# Side-chain changes in an antibody Fv against a TfoX N-terminal domain protein

Target sequence: MPEMPKFTKSSAEVVERFRAALDRHAAPDLVLKPMFGYQCAWINGNMATGLFADEWWVRVSEPDRDALLALPGAHPFEPMPGRSMGRYVVLPPDVAAGTADLDAWLTKAFEFTRSMPPKVK

Starting antibody Fv: VH: QVQLQESGPGLVKPSETLSLTCTVSGGIGSSSILSWIRQPPGKGLEWIGYISVDIPPDYNPSLKSRVTISVDTAKNQFSLNLNSVTAADTAVYYCARLRPVILRSYPRTVVIDVWGQGTPVTVSS VL: DIVMTQSPLSLPVTPGEPASMSCRSSQSLLRSNGYSYLDWYLQKPGQSPQLLIYLVSNRFSGVSDRFSGSGSGTNFTLKISRVEAEDVGVYYCMQASHFPYTFGPGTKVDIK

The two are predicted to dock like this:
Amino acid sequence: MPEMPKFTKSSAEVVERFRAALDRHAAPDLVLKPMFGYQCAWINGNMATGLFADEWWVRVSEPDRDALLALPGAHPFEPMPGRSMGRYVVLPPDVAAGTADLDAWLTKAFEFTRSMPPKVK
Amino acid sequence: QVQLQESGPGLVKPSETLSLTCTVSGGIGSSSILSWIRQPPGKGLEWIGYISVDIPPDYNPSLKSRVTISVDTAKNQFSLNLNSVTAADTAVYYCARLRPVILRSYPRTVVIDVWGQGTPVTVSS
Amino acid sequence: DIVMTQSPLSLPVTPGEPASMSCRSSQSLLRSNGYSYLDWYLQKPGQSPQLLIYLVSNRFSGVSDRFSGSGSGTNFTLKISRVEAEDVGVYYCMQASHFPYTFGPGTKVDIK
Repeated sequence: MPEMPKFTKSSAEVVERFRAALDRHAAPDLVLKPMFGYQCAWINGNMATGLFADEWWVRVSEPDRDALLALPGAHPFEPMPGRSMGRYVVLPPDVAAGTADLDAWLTKAFEFTRSMPPKVK
Repeated sequence: QVQLQESGPGLVKPSETLSLTCTVSGGIGSSSILSWIRQPPGKGLEWIGYISVDIPPDYNPSLKSRVTISVDTAKNQFSLNLNSVTAADTAVYYCARLRPVILRSYPRTVVIDVWGQGTPVTVSS
Repeated sequence: DIVMTQSPLSLPVTPGEPASMSCRSSQSLLRSNGYSYLDWYLQKPGQSPQLLIYLVSNRFSGVSDRFSGSGSGTNFTLKISRVEAEDVGVYYCMQASHFPYTFGPGTKVDIK
């Protein structure tokens, strides 16, 4: 059969980097659970950060979203075409590559998500 | 090879709820994106909404107040409920699968790569 | 909602001859990545629709190279280089650049 465009899996490299970051931020309320078949970290039933193919997104407060979107290479998270998710931002590739800036943004994402009302899933 | 088959009543009275089920051969996985689309007689296609296993469904705003799409992974089925139907809801109803197309740059798109056979529904007294 | 229009609504064709039809959107379909999310579907008589062309110009698996798509922004064209009897049906364009996704009214292709 001719090949069709396929659902792209995250590369092993980005998955390993994502899991290492979760280990650095380990806490009892941080749970790894897939979303769309990609790695995703949840706090009290709310998504905090995750992967979508090789892109790494974070959920942050409105001011932090605006600051992050001002960086070159950041863009809104849009898992379905035409439907961006308001407080979700895809990290610039150089931030996602794992520097001190990455952990600062993850801290902001986890702090924001912990401030949200819990959801039961 | 995935196949989709709609089932449900072909006749519904006005003001009642239209309920349809789509059975997905091959099963419904965490990466599945499933949709309902309808076609009124002699007219074009109208997109109703989509669902995936892990996130809430998203609906055409024109129908959002009346529509519910849900999934049952244990039964390999997803469903459509459309409340308070009128003659305007008479159509052939299709279930469909969306396949992601990942592009070199964001954002991605989807295509409708598998359609069910369609089930005609008439809303009549 | 993005309104999609198609012309002609009825297109009589002669086998062996070329055919052309157009699709227009009420807003640009061009996304920030340089793609327009415009697809073409064919619904043959008595059948469900089937994907023909995606992202303006990419033929879906198994689609004859007699079909080609072009355009950008708000104006898109589907061409059949040599019409065959099996090409009879209704051709729909659909946009996925903006939610909700919307279809055009269709171009009905019939043999003269």

The target was a TfoX N-terminal domain-containing protein from Chloroflexota, possibly a single domain of it. Every structure and binding outcome here was computed, and nothing was measured. Antibody residues are marked HC (heavy chain) or LC (light chain) and numbered sequentially along each chain, not by an antibody scheme.

The site consisted mostly of loops. In the starting model, the target's Met4, Pro5 and Phe7 met both antibody chains, its Met35 and Phe36 faced mainly CDR-H2, and its Phe52, on a strand, met CDR-H3. The target loop from Glu78 to Arg83 offered nonpolar surface at Met80 and Pro81, flanked by salt bridges from Glu78 to LC Arg31 and from Arg83 to HC Asp58.

Each design made one change to the parent sequence, meaning the best sequence up to that point.

## HC proline 100 to phenylalanine

HC Pro100, in CDR-H3, rested against target Phe7. As I read the prediction, changing it to phenylalanine was a gain for binding, and this design became the parent sequence.

The new ring reached a different set of target residues: Phe36, Phe52, Pro79 and Met80. Elsewhere, HC Ser30 gained contact with target Pro34, while HC Ile33 lost target Met80. The likely explanation was that a large, flat side chain could settle into a hydrophobic cluster that the compact proline could not reach.

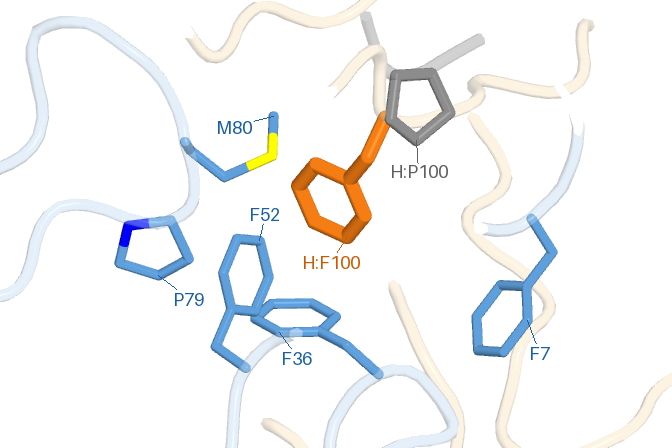
HC proline 100 (gray) to phenylalanine (orange), with target Phe7, Phe36, Phe52, Pro79 and Met80 in blue. Here and below, any dashes link polar atoms that lie close in one sampled model; the description keeps to bonds found in a majority of the models.

## HC serine 30 to aspartate

HC Ser30, in CDR-H1, lay against target Pro34 and shared a backbone-to-backbone hydrogen bond with target Gly37. With aspartate here, binding was expected to fall, so serine stayed.

The aspartate kept neither interaction and only grazed target Phe36, while neighboring contacts with target Met35 and Phe36 were reshuffled. A carboxylate is costly to strip of water, and it probably could not approach this loop as closely as the small, neutral serine.

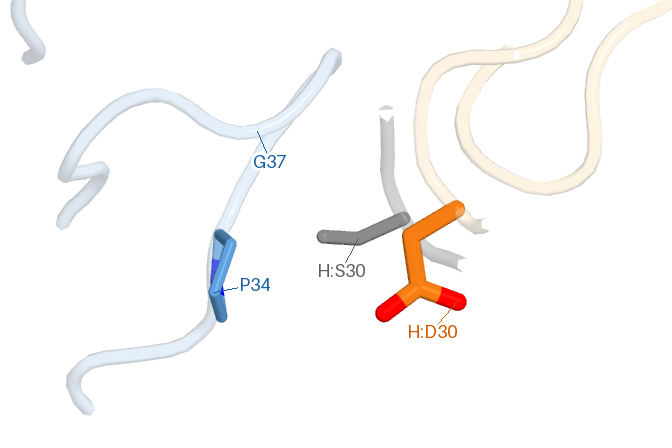
HC serine 30 to aspartate, with target Pro34 and Gly37.

## HC phenylalanine 100 to tryptophan

HC Phe100 sat among target Phe36, Phe52, Pro79 and Met80. Versus the parent sequence, the tryptophan variant was predicted to be about as good a binder, and phenylalanine was retained.

The indole kept both aromatic partners and hydrogen-bonded to the backbone of target Pro79, but no longer packed against Pro79 or Met80. HC Ile33 also lost target Phe36, and HC Arg99 lost target Met4. The new bond may have roughly paid for the lost packing.

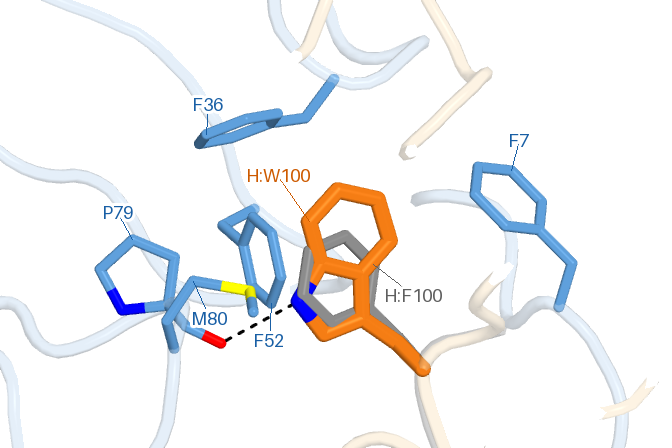
HC phenylalanine 100 to tryptophan, with target Phe7, Phe36, Phe52, Pro79 and Met80.

## HC aspartate 54 to tryptophan

In the parent sequence, HC Asp54 of CDR-H2 touched target Lys33 and formed a salt bridge with target Lys121. With tryptophan swapped in, the antibody ended up a weaker predicted binder, and the change was dropped.

The tryptophan lay against target Met35 and Phe36 instead of the lysines. HC Ser30 lost its hold on target Pro34 and Gly37, and HC Ser52 lost target Phe36. Added hydrophobic surface apparently did not make up for removing a charge pair and disturbing the neighbors.

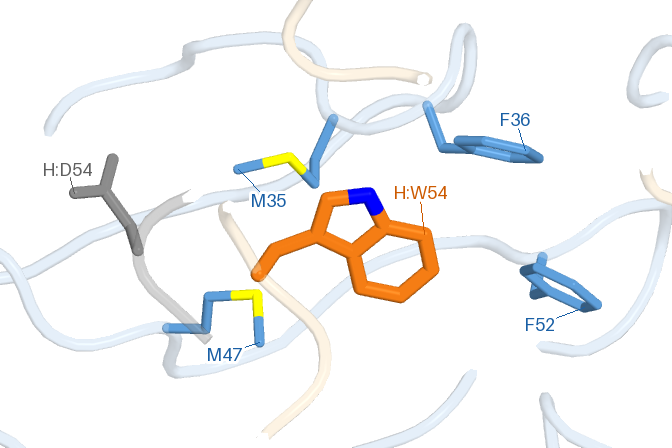
HC aspartate 54 to tryptophan, with the parent overlaid on the new pose beside target Met35, Phe36, Met47 and Phe52.

## HC valine 110 to proline

HC Val110, in CDR-H3, contacted target Met80 and Pro81. The computed effect of proline on binding, judged against the parent sequence, was a reduction, so valine stayed.

Proline touched the same residues, but the antibody shifted on the target. HC Arg99 and LC Phe60 lost target Met4, and LC Tyr101 lost its packing against target Pro81. Proline restricts the backbone and removes an amide hydrogen, so a change in loop shape was a plausible cause.

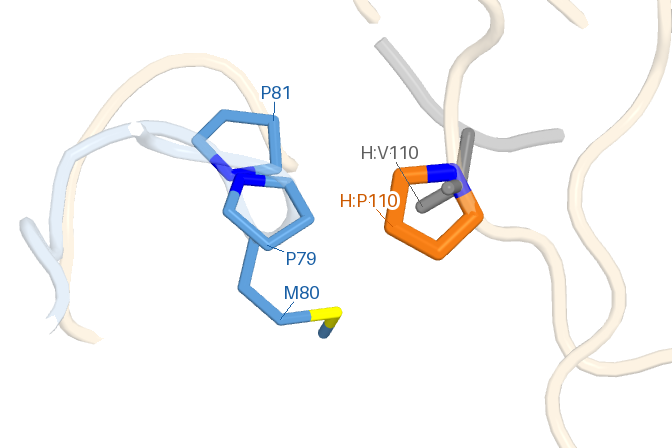
HC valine 110 to proline, with target Pro79, Met80 and Pro81.

## HC arginine 99 to glutamate

HC Arg99, also in CDR-H3, leaned on target Met4. As I saw it, changing it to glutamate was a non-event for predicted binding, and the parent sequence stood.

Glutamate contacted target Pro5 and hydrogen-bonded to the backbone of target Phe7. Since reversing the charge made so little difference, the positive charge was probably not essential here.

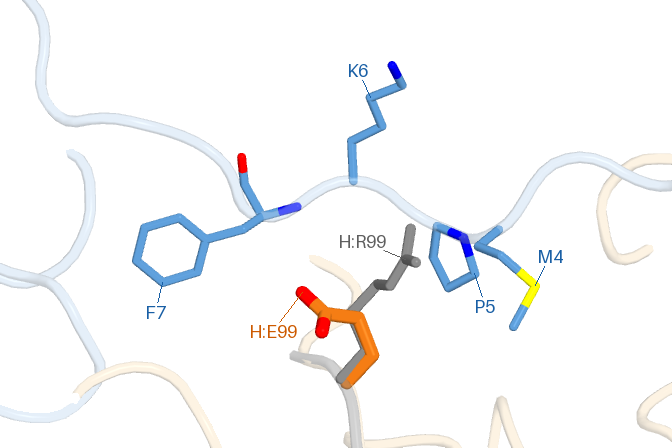
HC arginine 99 to glutamate, with target Met4, Pro5, Lys6 and Phe7.

## HC arginine 99 to leucine

This design replaced the same arginine, which touched target Met4, with nonpolar leucine. The model expected binding to hold, and the change was not carried forward.

Leucine met target Pro5, while HC Val101 lost that residue and HC Val110 lost target Met80. Packing seemed to have been redistributed without any net benefit.

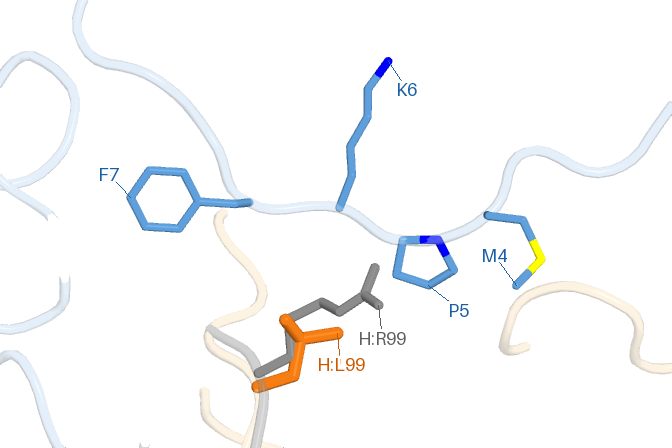
HC arginine 99 to leucine, with target Met4, Pro5, Lys6 and Phe7.

## HC arginine 99 to glutamine

Here HC Arg99, beside target Met4, became polar but uncharged glutamine. Compared with the parent sequence, this variant was modelled as a roughly equal binder, and arginine remained.

Glutamine only brushed target Phe7, and HC Arg108 picked up packing against target Glu55. With positive, negative, nonpolar and neutral polar residues all faring alike, HC position 99 appeared permissive in this parent.

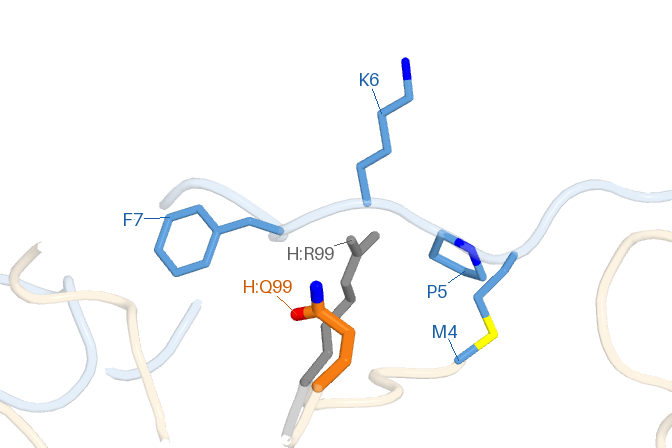
HC arginine 99 to glutamine, with target Met4, Pro5, Lys6 and Phe7.

## HC tyrosine 106 to threonine

HC Tyr106, in CDR-H3, had touched the target in the starting model but had no consistent partner in the parent sequence. With threonine swapped in, the antibody was predicted to bind much like its parent, and tyrosine was kept.

Threonine made only glancing contact with target Glu55. Presumably there was little to lose by removing a ring that was no longer engaged.

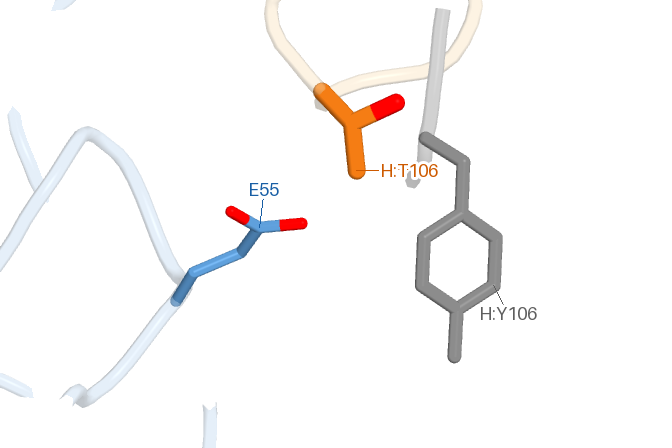
HC tyrosine 106 to threonine, with the parent overlaid on the new pose beside target Glu55.

## LC phenylalanine 99 to leucine

LC Phe99, in CDR-L3, lay against target Arg83. Judged against the parent sequence, the effect of leucine was a reduction in predicted binding, and the change was set aside.

Leucine contacted target Gly82 and Arg83, and HC Tyr50 gained a hydrogen bond to that arginine. However, packing was lost between LC Tyr101 and target Pro81, HC Ser30 and target Pro34, and HC Arg99 and target Met4. An aromatic face generally suits arginine better than a branched aliphatic group does, and the ring may also have steadied the wider interface.

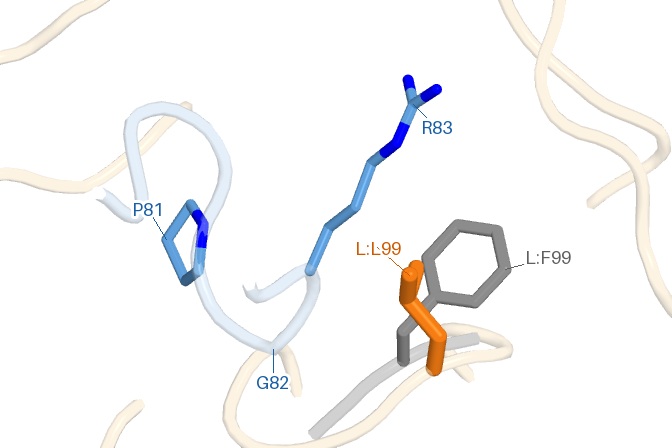
LC phenylalanine 99 to leucine, with target Pro81, Gly82 and Arg83.

## HC threonine 109 to valine

HC Thr109, in CDR-H3, only skimmed target Pro81, and valine replaced its hydroxyl with a methyl group. On my reading of the prediction, this was a large loss for binding, so threonine stayed.

Valine had no consistent target contact. Farther away, HC Ser30 lost target Pro34 and Gly37 and HC Ser52 lost target Phe36, although other contacts formed. The residue's own contacts did not explain so large an effect. One possibility was that the hydroxyl helped hold CDR-H3 in shape.

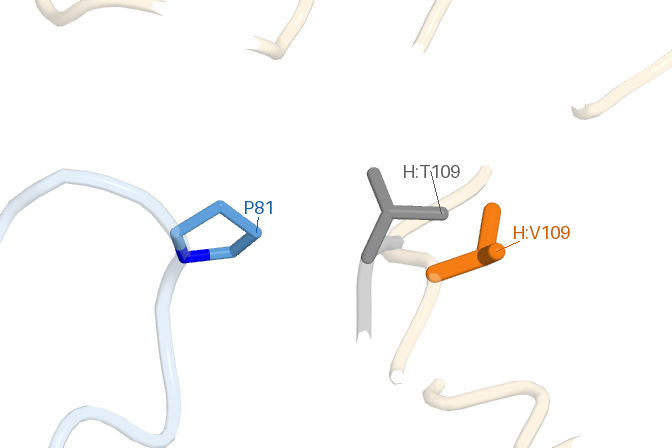
HC threonine 109 to valine, with target Pro81.

## HC valine 101 to isoleucine

HC Val101, in CDR-H3, rested on target Pro5. For the change to isoleucine, the model expected binding to hold, and the parent sequence was unchanged.

Although larger, isoleucine found no steady partner on the target. This suggested that the valine's contact with target Pro5 contributed little.

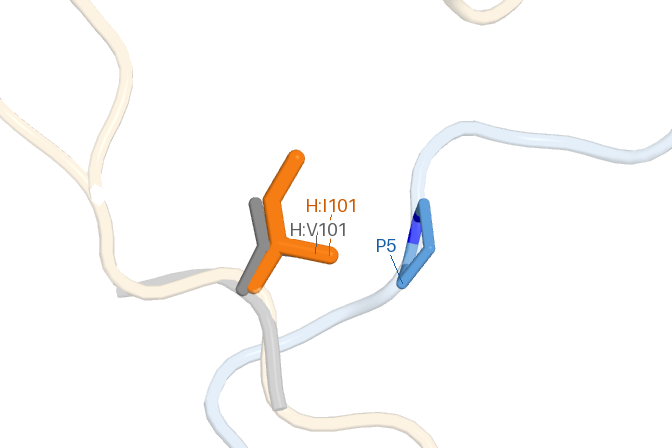
HC valine 101 to isoleucine, with target Pro5.

## HC arginine 108 to histidine

HC Arg108, in CDR-H3, touched target Phe52 and formed a salt bridge with target Glu55. Versus the parent sequence, the histidine variant was predicted to be by far the stronger binder, and it became the new parent.

Histidine gave up the salt bridge, kept target Phe52, and both packed against target Pro79 and hydrogen-bonded to its backbone. HC Arg99 moved from target Met4 to Pro5 and Phe7, and HC Val111 also gained target Pro5. A compact ring with a polar nitrogen probably suited this spot, which combined nonpolar surface with an available backbone carbonyl, better than a long, charged chain.

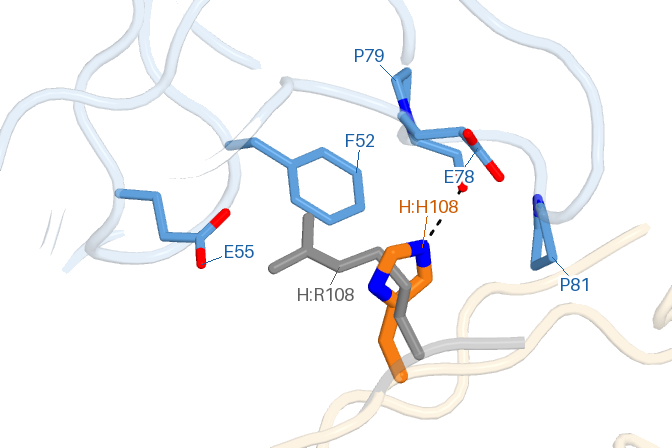
HC arginine 108 to histidine, with target Phe52, Glu55, Glu78, Pro79 and Pro81.

## HC phenylalanine 100 to tyrosine

In the new parent sequence, HC Phe100 still contacted target Phe36, Phe52, Pro79 and Met80. With tyrosine swapped in, the antibody came out a weaker binder in the model, so phenylalanine stayed.

Tyrosine kept target Phe52 and Pro79, hydrogen-bonded to the Pro79 backbone, and made a backbone-to-backbone bond with target Lys6. But the pose moved, the ring left target Phe36 and Met80, and HC Ile33 and Ser52 lost Phe36 too. Accommodating the hydroxyl probably displaced the ring. Tryptophan had bonded to Pro79 at no net cost, but it had kept Phe36 and was tested before HC His108 was bonding to the same residue.

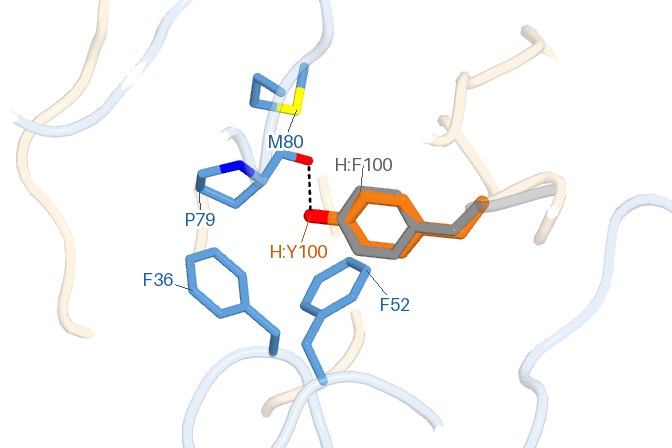
HC phenylalanine 100 to tyrosine, with target Phe36, Phe52, Pro79 and Met80.

## The resulting design

Best sequence overall: VH: QVQLQESGPGLVKPSETLSLTCTVSGGIGSSSILSWIRQPPGKGLEWIGYISVDIPPDYNPSLKSRVTISVDTAKNQFSLNLNSVTAADTAVYYCARLRFVILRSYPHTVVIDVWGQGTPVTVSS VL: DIVMTQSPLSLPVTPGEPASMSCRSSQSLLRSNGYSYLDWYLQKPGQSPQLLIYLVSNRFSGVSDRFSGSGSGTNFTLKISRVEAEDVGVYYCMQASHFPYTFGPGTKVDIK

This design carried HC proline 100 to phenylalanine and HC arginine 108 to histidine. It was predicted to bind far better than the starting antibody, and its interface was modelled with confidence.

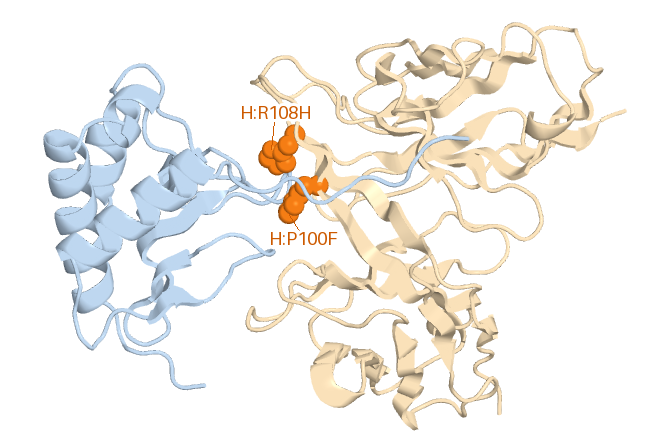
The whole final complex, with the target pale blue, the antibody pale orange, and HC Phe100 and His108 as orange spheres.

## What this target wanted from a binder

Above all, the predictions favored rings against the target surface formed by Phe36, Phe52, Pro79 and Met80. HC position 100 did best with phenylalanine or, about equally, tryptophan. HC position 108 preferred histidine, which combined packing with a backbone hydrogen bond, to a salt-bridging arginine.

Around this core, they favored keeping the small HC Ser30 against target Pro34 and Gly37, the acidic HC Asp54 near target Lys33 and Lys121, and the aromatic LC Phe99 against target Arg83. HC Thr109 and Val110 were also worth keeping, perhaps for loop shape. Each of these preferences rested on a single alternative. HC positions 99, 101 and 106 tolerated the changes tried but gained nothing from them.

The predictions argued against aspartate at HC 30, tryptophan at HC 54, tyrosine at HC 100, valine at HC 109, proline at HC 110 and leucine at LC 99. Several of these made new local contacts while loosening others, so a change had to be judged across the whole interface.